Side-chain chemistry of a minibinder against transcription factor E

A surface that mixes charged side chains with exposed aromatic rings poses a chemical problem: a binder must cover the rings without stranding charges away from water. The site studied here, on the HTH TFE/IIEalpha-type domain of transcription factor E from Halobacterium salinarum, was such a surface.

Target sequence: DDPVVQKYLHELVGPKGMPVAAAPPDGEVTDEELAERLGLELNDVRRALFILYENDLATYRRVRDEDSGWLTYLWTFQYENVP

Starting 94-residue minibinder: PIDGLIPELERIFKEAKSPKDLTESLVDFTFELLKTIEENAGDPKAVKKLRKVAKATIKRIDQVLAMNKKLGKKKAIKMLEDLKQELEKFLENQ

Modelled complex:
């Protein structure tokens, strides 16, 4: 959308992270869902998410799966925080 | 595979270019470890090996926590503590 915002994001996450940053979903998503949707390696997605998280542009919550007992990390993009 | 996890953890520490790079790599490694634990929870031989990996990873998370606390990286600290908690629960509940 905004070229200034896109340049900021590119500088923050780099060329490998930009596909993650450029197409934020509207709701909660797992890293695996993002990797599948975008055709990216999971480690690239995780690094991009962590960078965004450190800059207050993403956050996560933990949800315990009642059947398995394991936690799922659900990510939300917070682009209202772009300076 | 499980047998490569401790060598990979050691490689992350040897090859990290900065505290930031180290933190990112350790976070990624720990997410993959937790996924591996979940996928292998029904295999006692795998669980025994993964307990060793989890203990090693917690020690490394403590090192990286200390680094991030000195740097004032509050968001990184929170995520590392959350991930450490998951590994600690695995070790307690086996």
């Amino acid at each position: 959308d905004d070229p200034v915002v896109q340049k900021y994001l590119h500088e923050l996450v780099g060329p490998k992270g930009m596909p993650v940053a450029a197409a934020p979903p509207d709701g909660e998503v797992t890293d695996e869902e993002l990797a599948e949707r975008l055709g990216l390696e999971l480690n690239d997605v995780r690094r991009a998410l962590f960078i965004l998280y450190e800059n207050d542009l993403a956050t996560y919550r933990r949800v315990r799966d009642e059947d398995s007992g394991w936690l799922t990390y659900l990510w939300t993009f917070q682009y209202e925080n772009v300076p | 595979p499980i047998d490569g996890l401790i060598p990979e953890l050691e490689r992350i520490f040897k090859e990290a270019k900065s505290p930031k790079d180290l933190t990112e790599s350790l976070v990624d490694f720990t997410f993959e470890l937790l996924k591996t634990i979940e996928e292998n929870a029904g295999d006692p031989k795998a669980v025994k090996k993964l307990r060793k990996v989890a203990k090693a990873t917690i020690k490394r998370i403590d090192q990286v926590l200390a680094m991030n606390k000195k740097l004032g990286k509050k968001k990184a600290i929170k995520m590392l503590e959350d991930l450490k908690q998951e590994l600690e629960k695995f070790l307690e509940n086996q």

All structures and effects on binding were computed rather than measured, and may be mistaken.

The binder's helix 2 lay against target Arg46, Arg47 and Phe50 and reached Trp70 on a strand. Its helix 4 met target Tyr53, Tyr60 and Arg62. Each variant was made from the current lead, the best design up to that point, and compared with it. All mutations were in the binder.

1. Glu38Lys reversed the charge of a helix 2 residue that rested against target Trp70. Predicted affinity rose, and the variant became the current lead. Lysine touched the same ring, so the contacts alone did not explain the gain. A positive charge may have better suited the acidic target stretch from Asp65 to Asp67, just before Trp70.

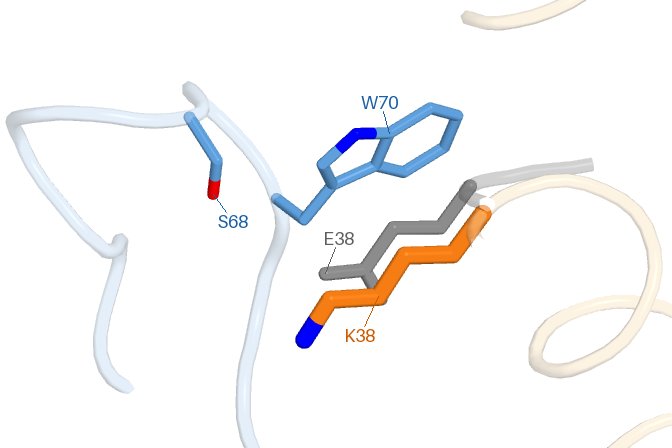
Glu38Lys with target Ser68 and Trp70; in the close-ups, the old side chain is gray, the new one orange and the target's residues blue. Throughout, dashed lines are the polar contacts of just the one model drawn; some don't hold up in repeat predictions, and the text doesn't count them.

2. Ser25Asp placed an acid on helix 2 where serine had hydrogen-bonded to target Arg47. The variant ranked about level with the current lead and was set aside. Aspartate formed a salt bridge to that arginine, but binder Asp21 and Glu24 already paired with it, so another acid probably had little to add.

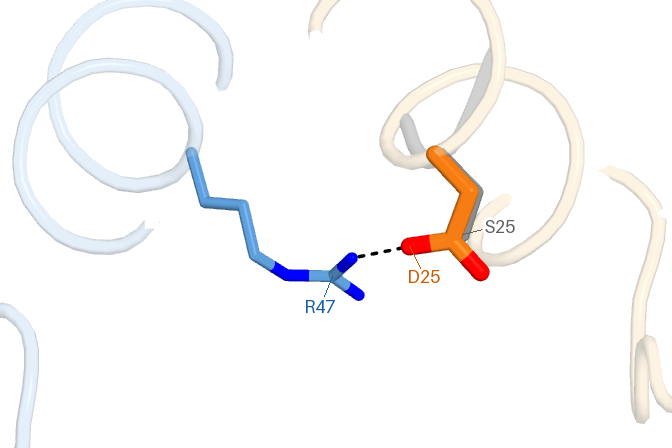
Ser25Asp beside target Arg47.

3. Glu32Lys reversed a helix 2 charge that had formed a salt bridge with target Arg46. Predicted affinity hardly moved, and glutamate stayed. The lysine only grazed Arg46, while binder Glu86 gained a salt bridge to target Arg64. Either the original pair was worth little or the new one compensated.

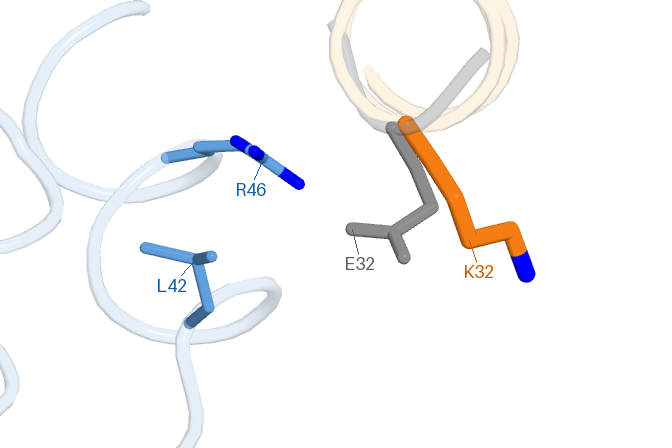
Glu32Lys with target Leu42 and Arg46.

4. Asp21Gln put a neutral amide in place of a helix 2 acid paired with target Arg47. The mutation was expected neither to help nor to hurt, and was not kept. Glutamine found no lasting partner, and the links from binder Ser25 to target Arg47 and binder Glu86 to target Arg62 also disappeared. New contacts, including a hydrogen bond from binder Lys78 to target Tyr60, may have offset these losses.

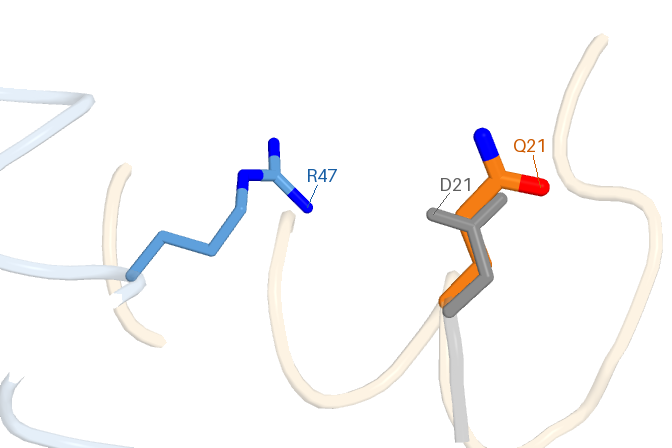
Asp21Gln near target Arg47.

5. Glu86Ile replaced a helix 4 acid that formed a salt bridge with target Arg62, hydrogen-bonded to Tyr73 and lay against Leu71 and Tyr73. The modelled interface deteriorated sharply, so the current lead stood. Isoleucine preserved the packing but could make neither polar interaction, and binder Asp82 also lost its salt bridge to Arg62. Leaving that arginine without an acidic partner was a likely cause.

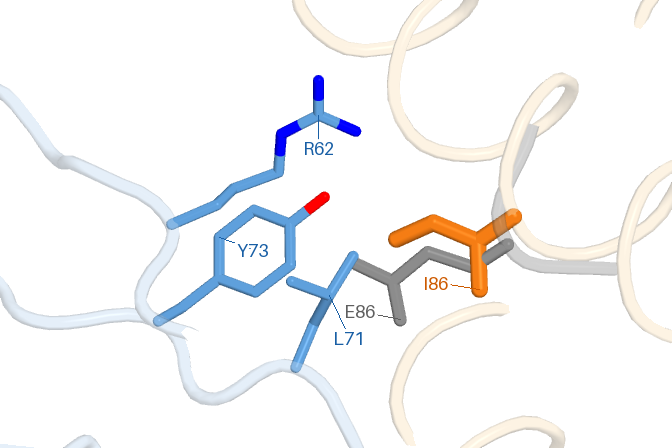
Glu86Ile among target Arg62, Leu71 and Tyr73.

6. Phe31Leu removed a helix 2 aromatic ring that sat against target Arg46 and Tyr73. The ranking was essentially unchanged, and phenylalanine was retained. Leucine reached the same residues, suggesting that hydrophobic bulk was sufficient here, with or without a ring.

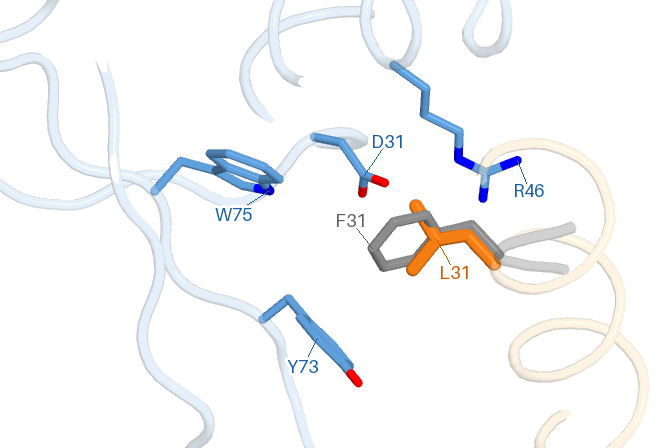
Phe31Leu with target Asp31, Arg46, Tyr73 and Trp75.

7. Glu24Asp shortened a helix 2 acid that paired with target Arg47, touched Phe50 and Ile51, and lay near the like-charged Glu54. This variant was predicted to bind far more weakly and was dropped. Aspartate still met Phe50 and remained near Glu54, but lost Arg47 and Ile51; binder Asp21 also lost its salt bridge to Arg47. Glutamate's extra methylene apparently supplied the reach to combine packing with charge pairing. Aspartate's lower helix propensity may have added to the cost.

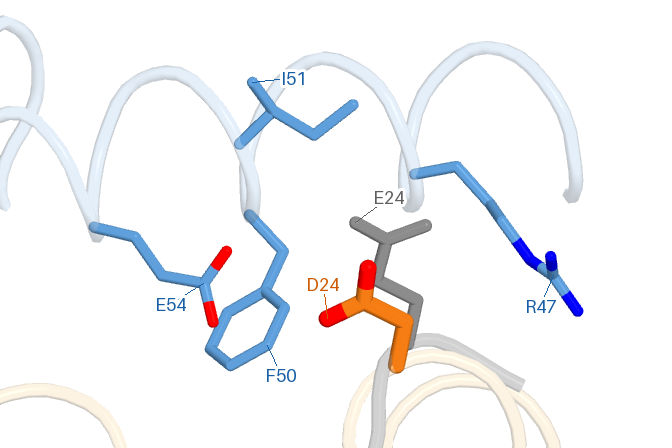
Glu24Asp with target Arg47, Phe50, Ile51 and Glu54.

8. Ile37Met exchanged a branched helix 2 side chain, in contact with target Trp70, for a longer, unbranched one. It ranked higher and joined Glu38Lys in the current lead. Methionine stayed against Trp70, binder Phe90 now touched that ring too, and binder Lys35 leaned on target Glu32. The flexible side chain plausibly let the tryptophan settle more snugly between the two binder helices.

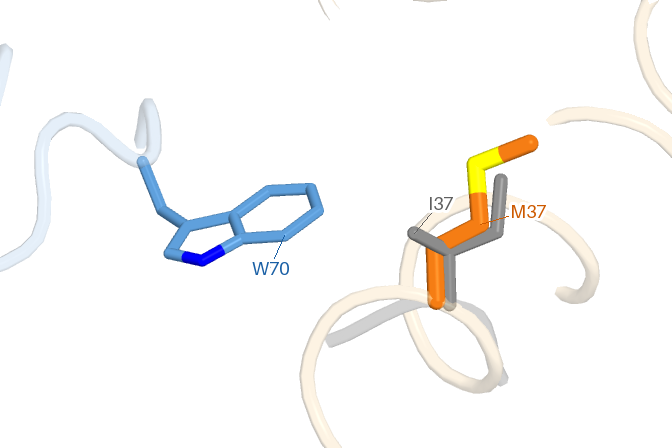
Ile37Met beside target Trp70.

9. Lys75Pro altered a helix 4 residue that hydrogen-bonded to target Tyr53, rested on Tyr53 and Glu54, and paired with Asp56. Predicted binding stayed about the same, and the mutation was not adopted. Proline kept the packing and the hydrogen bond made through its own backbone, but lost the salt bridge and the bond to the target's backbone. The lysine's charged tip therefore seemed dispensable, although a new bond from binder Lys78 to target Tyr60 may have compensated.

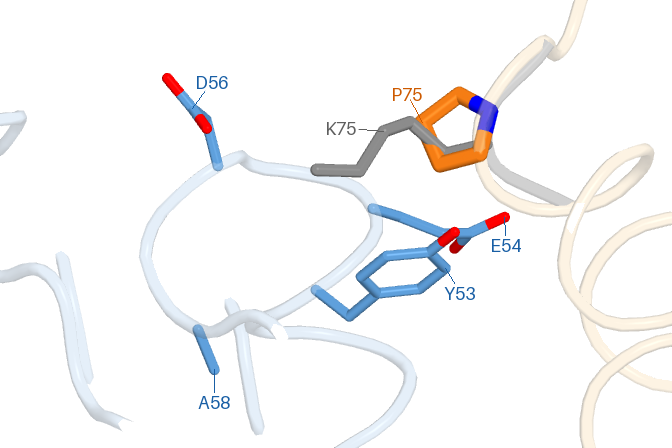
Lys75Pro with target Tyr53, Glu54, Asp56 and Ala58.

10. Glu86Asp shortened the helix 4 acid that, in the current lead, paired with target Arg62 and touched Leu71. The modelled interface neither improved nor deteriorated appreciably, so glutamate remained. Aspartate held the salt bridge and traded Leu71 for packing and a hydrogen bond with target Tyr73. Set beside Glu86Ile, this suggested that charge mattered more than length here, whereas charge alone had not sufficed at binder position 24.

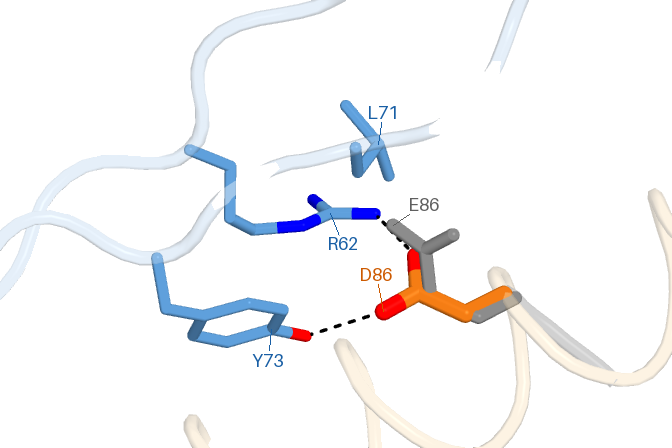
Glu86Asp among target Arg62, Leu71 and Tyr73.

11. Met37Val put a short, branched residue where methionine lay against target Trp70. Predicted affinity fell, and methionine was kept. Valine still touched the ring, and binder Lys38 gained a salt bridge to target Asp65 and contact with Ser68, evidently without making up the difference. Both valine and isoleucine branch next to the backbone, so methionine's advantage probably came from its reach, flexibility or greater ease in a helix.

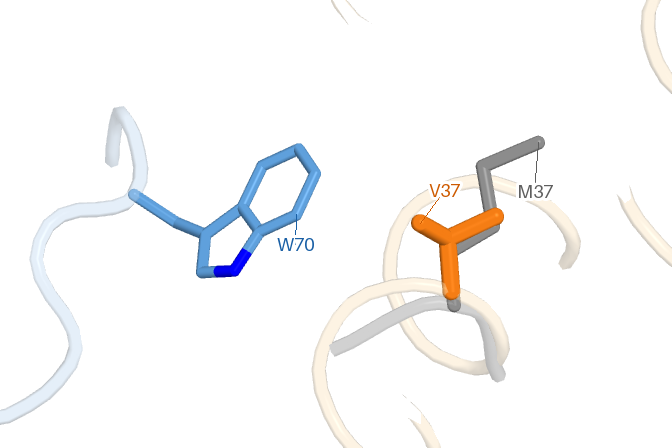
Met37Val beside target Trp70.

12. Lys38Glu restored the starting acid where lysine rested on target Trp70, now with binder Met37 alongside. The variant ranked lower, leaving lysine in place. Glutamate maintained the ring contact, while packing elsewhere was lost, including that of binder Ala76 against target Phe50. The result agreed with the first variant and supported the inference that this acidic neighbourhood disfavored another negative charge.

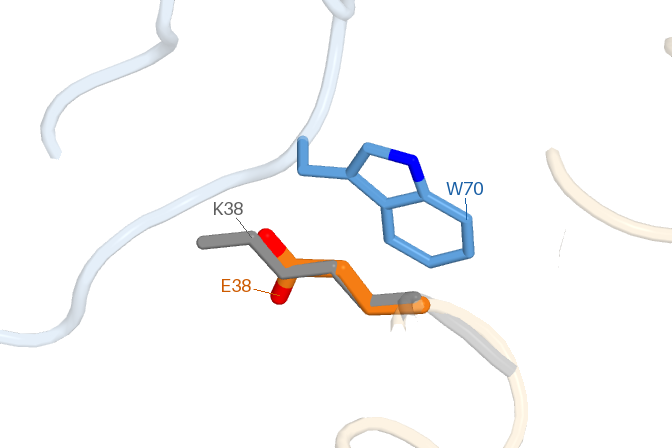
Lys38Glu beside target Trp70.

13. Leu83Val trimmed a helix 4 residue that only brushed target Tyr73. Little changed in predicted affinity, and the current lead was unaltered. Valine's contact with the tyrosine was just as marginal, so this position probably contributed little directly to the interface.

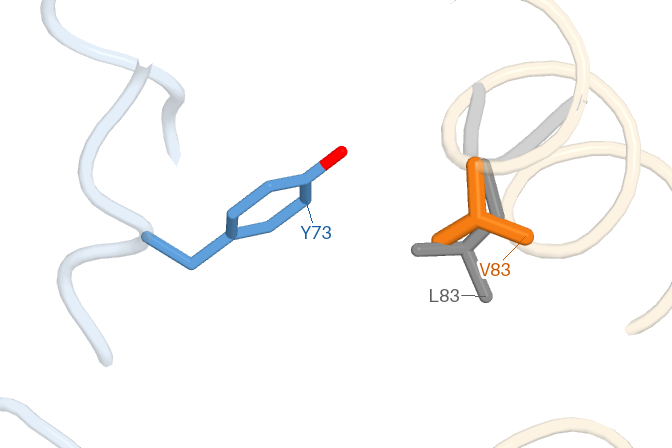
Leu83Val near target Tyr73.

14. Asp28Val put a hydrophobic residue in place of a helix 2 acid that touched target Asn43 and Arg46 and formed a salt bridge with the latter. The variant was predicted to bind more tightly and became the current lead. Valine gave up the salt bridge but fitted against Asn43, Arg46 and now Arg47, while binder Lys35 shifted from target Glu32 to Leu42. Arginine has a hydrocarbon stem beneath its charged tip, and covering those stems may have been worth more than an ion pair that required stripping water from aspartate.

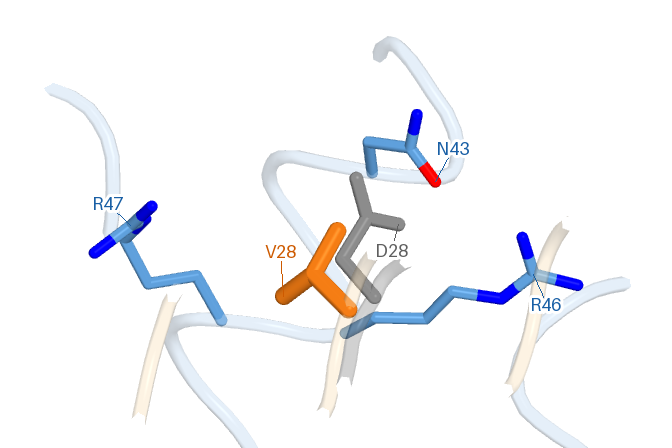
Asp28Val with target Asn43, Arg46 and Arg47.

15. Lys38Arg exchanged one positive side chain for another at the helix 2 contact with target Trp70. The two ranked about equally, and lysine was retained. Arginine lay against the ring and added a salt bridge to target Glu32. That pair brought no evident benefit, consistent with the residue's charge mattering more than any particular partner.

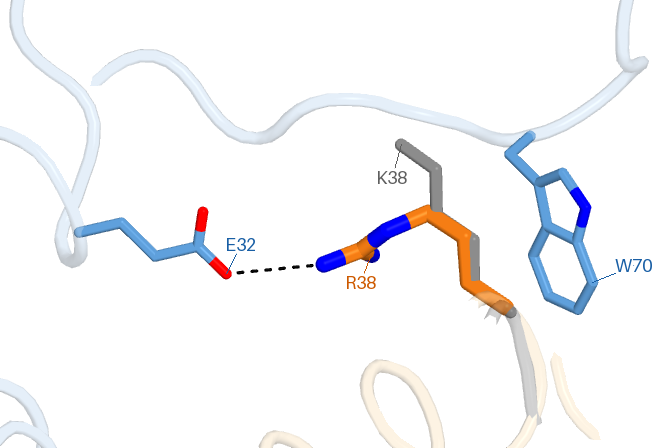
Lys38Arg with target Glu32 and Trp70.

The best design overall was variant 14, carrying Asp28Val + Ile37Met + Glu38Lys. It ranked far higher than the start, and its interface was predicted with confidence.

Final sequence: PIDGLIPELERIFKEAKSPKDLTESLVVFTFELLKTMKENAGDPKAVKKLRKVAKATIKRIDQVLAMNKKLGKKKAIKMLEDLKQELEKFLENQ

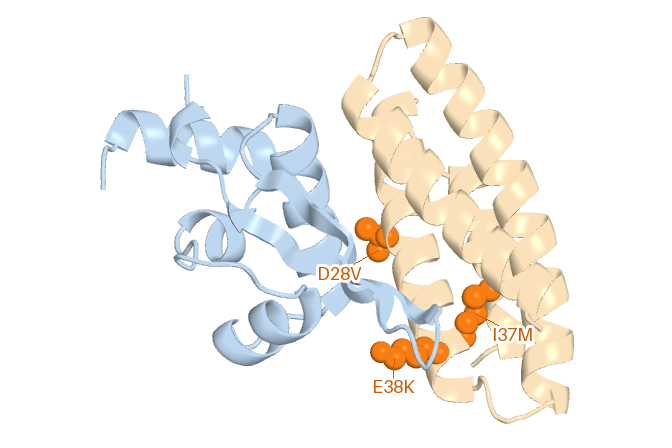
The whole final complex, with the target in pale blue, the binder in pale orange and the side chains that differ from the start as orange spheres.

The predictions favored a binder with acids in specific places. Binder position 24 called for glutamate, long enough to reach target Arg47 while lying across Phe50 and Ile51. Binder position 86 accepted either glutamate or aspartate opposite target Arg62. By contrast, the salt bridges from binder positions 21, 32 and 75 could each be lost at little predicted cost, and adding one at position 25 gained nothing evident.

Around those acids, the models preferred hydrophobic cover: valine at binder position 28 against target Arg46 and Arg47, methionine at 37 against target Trp70, and phenylalanine or leucine at 31. Binder position 38 did best with lysine or arginine. Binder Thr23, Val27 and Met79 covered target Phe50, and binder Asp82 engaged target Tyr60 and Arg62, though no variant tested them. The choices to avoid, by these predictions, were aspartate at binder position 24 or 28, a nonpolar residue such as isoleucine at 86, valine or isoleucine at 37, and a negative charge at 38.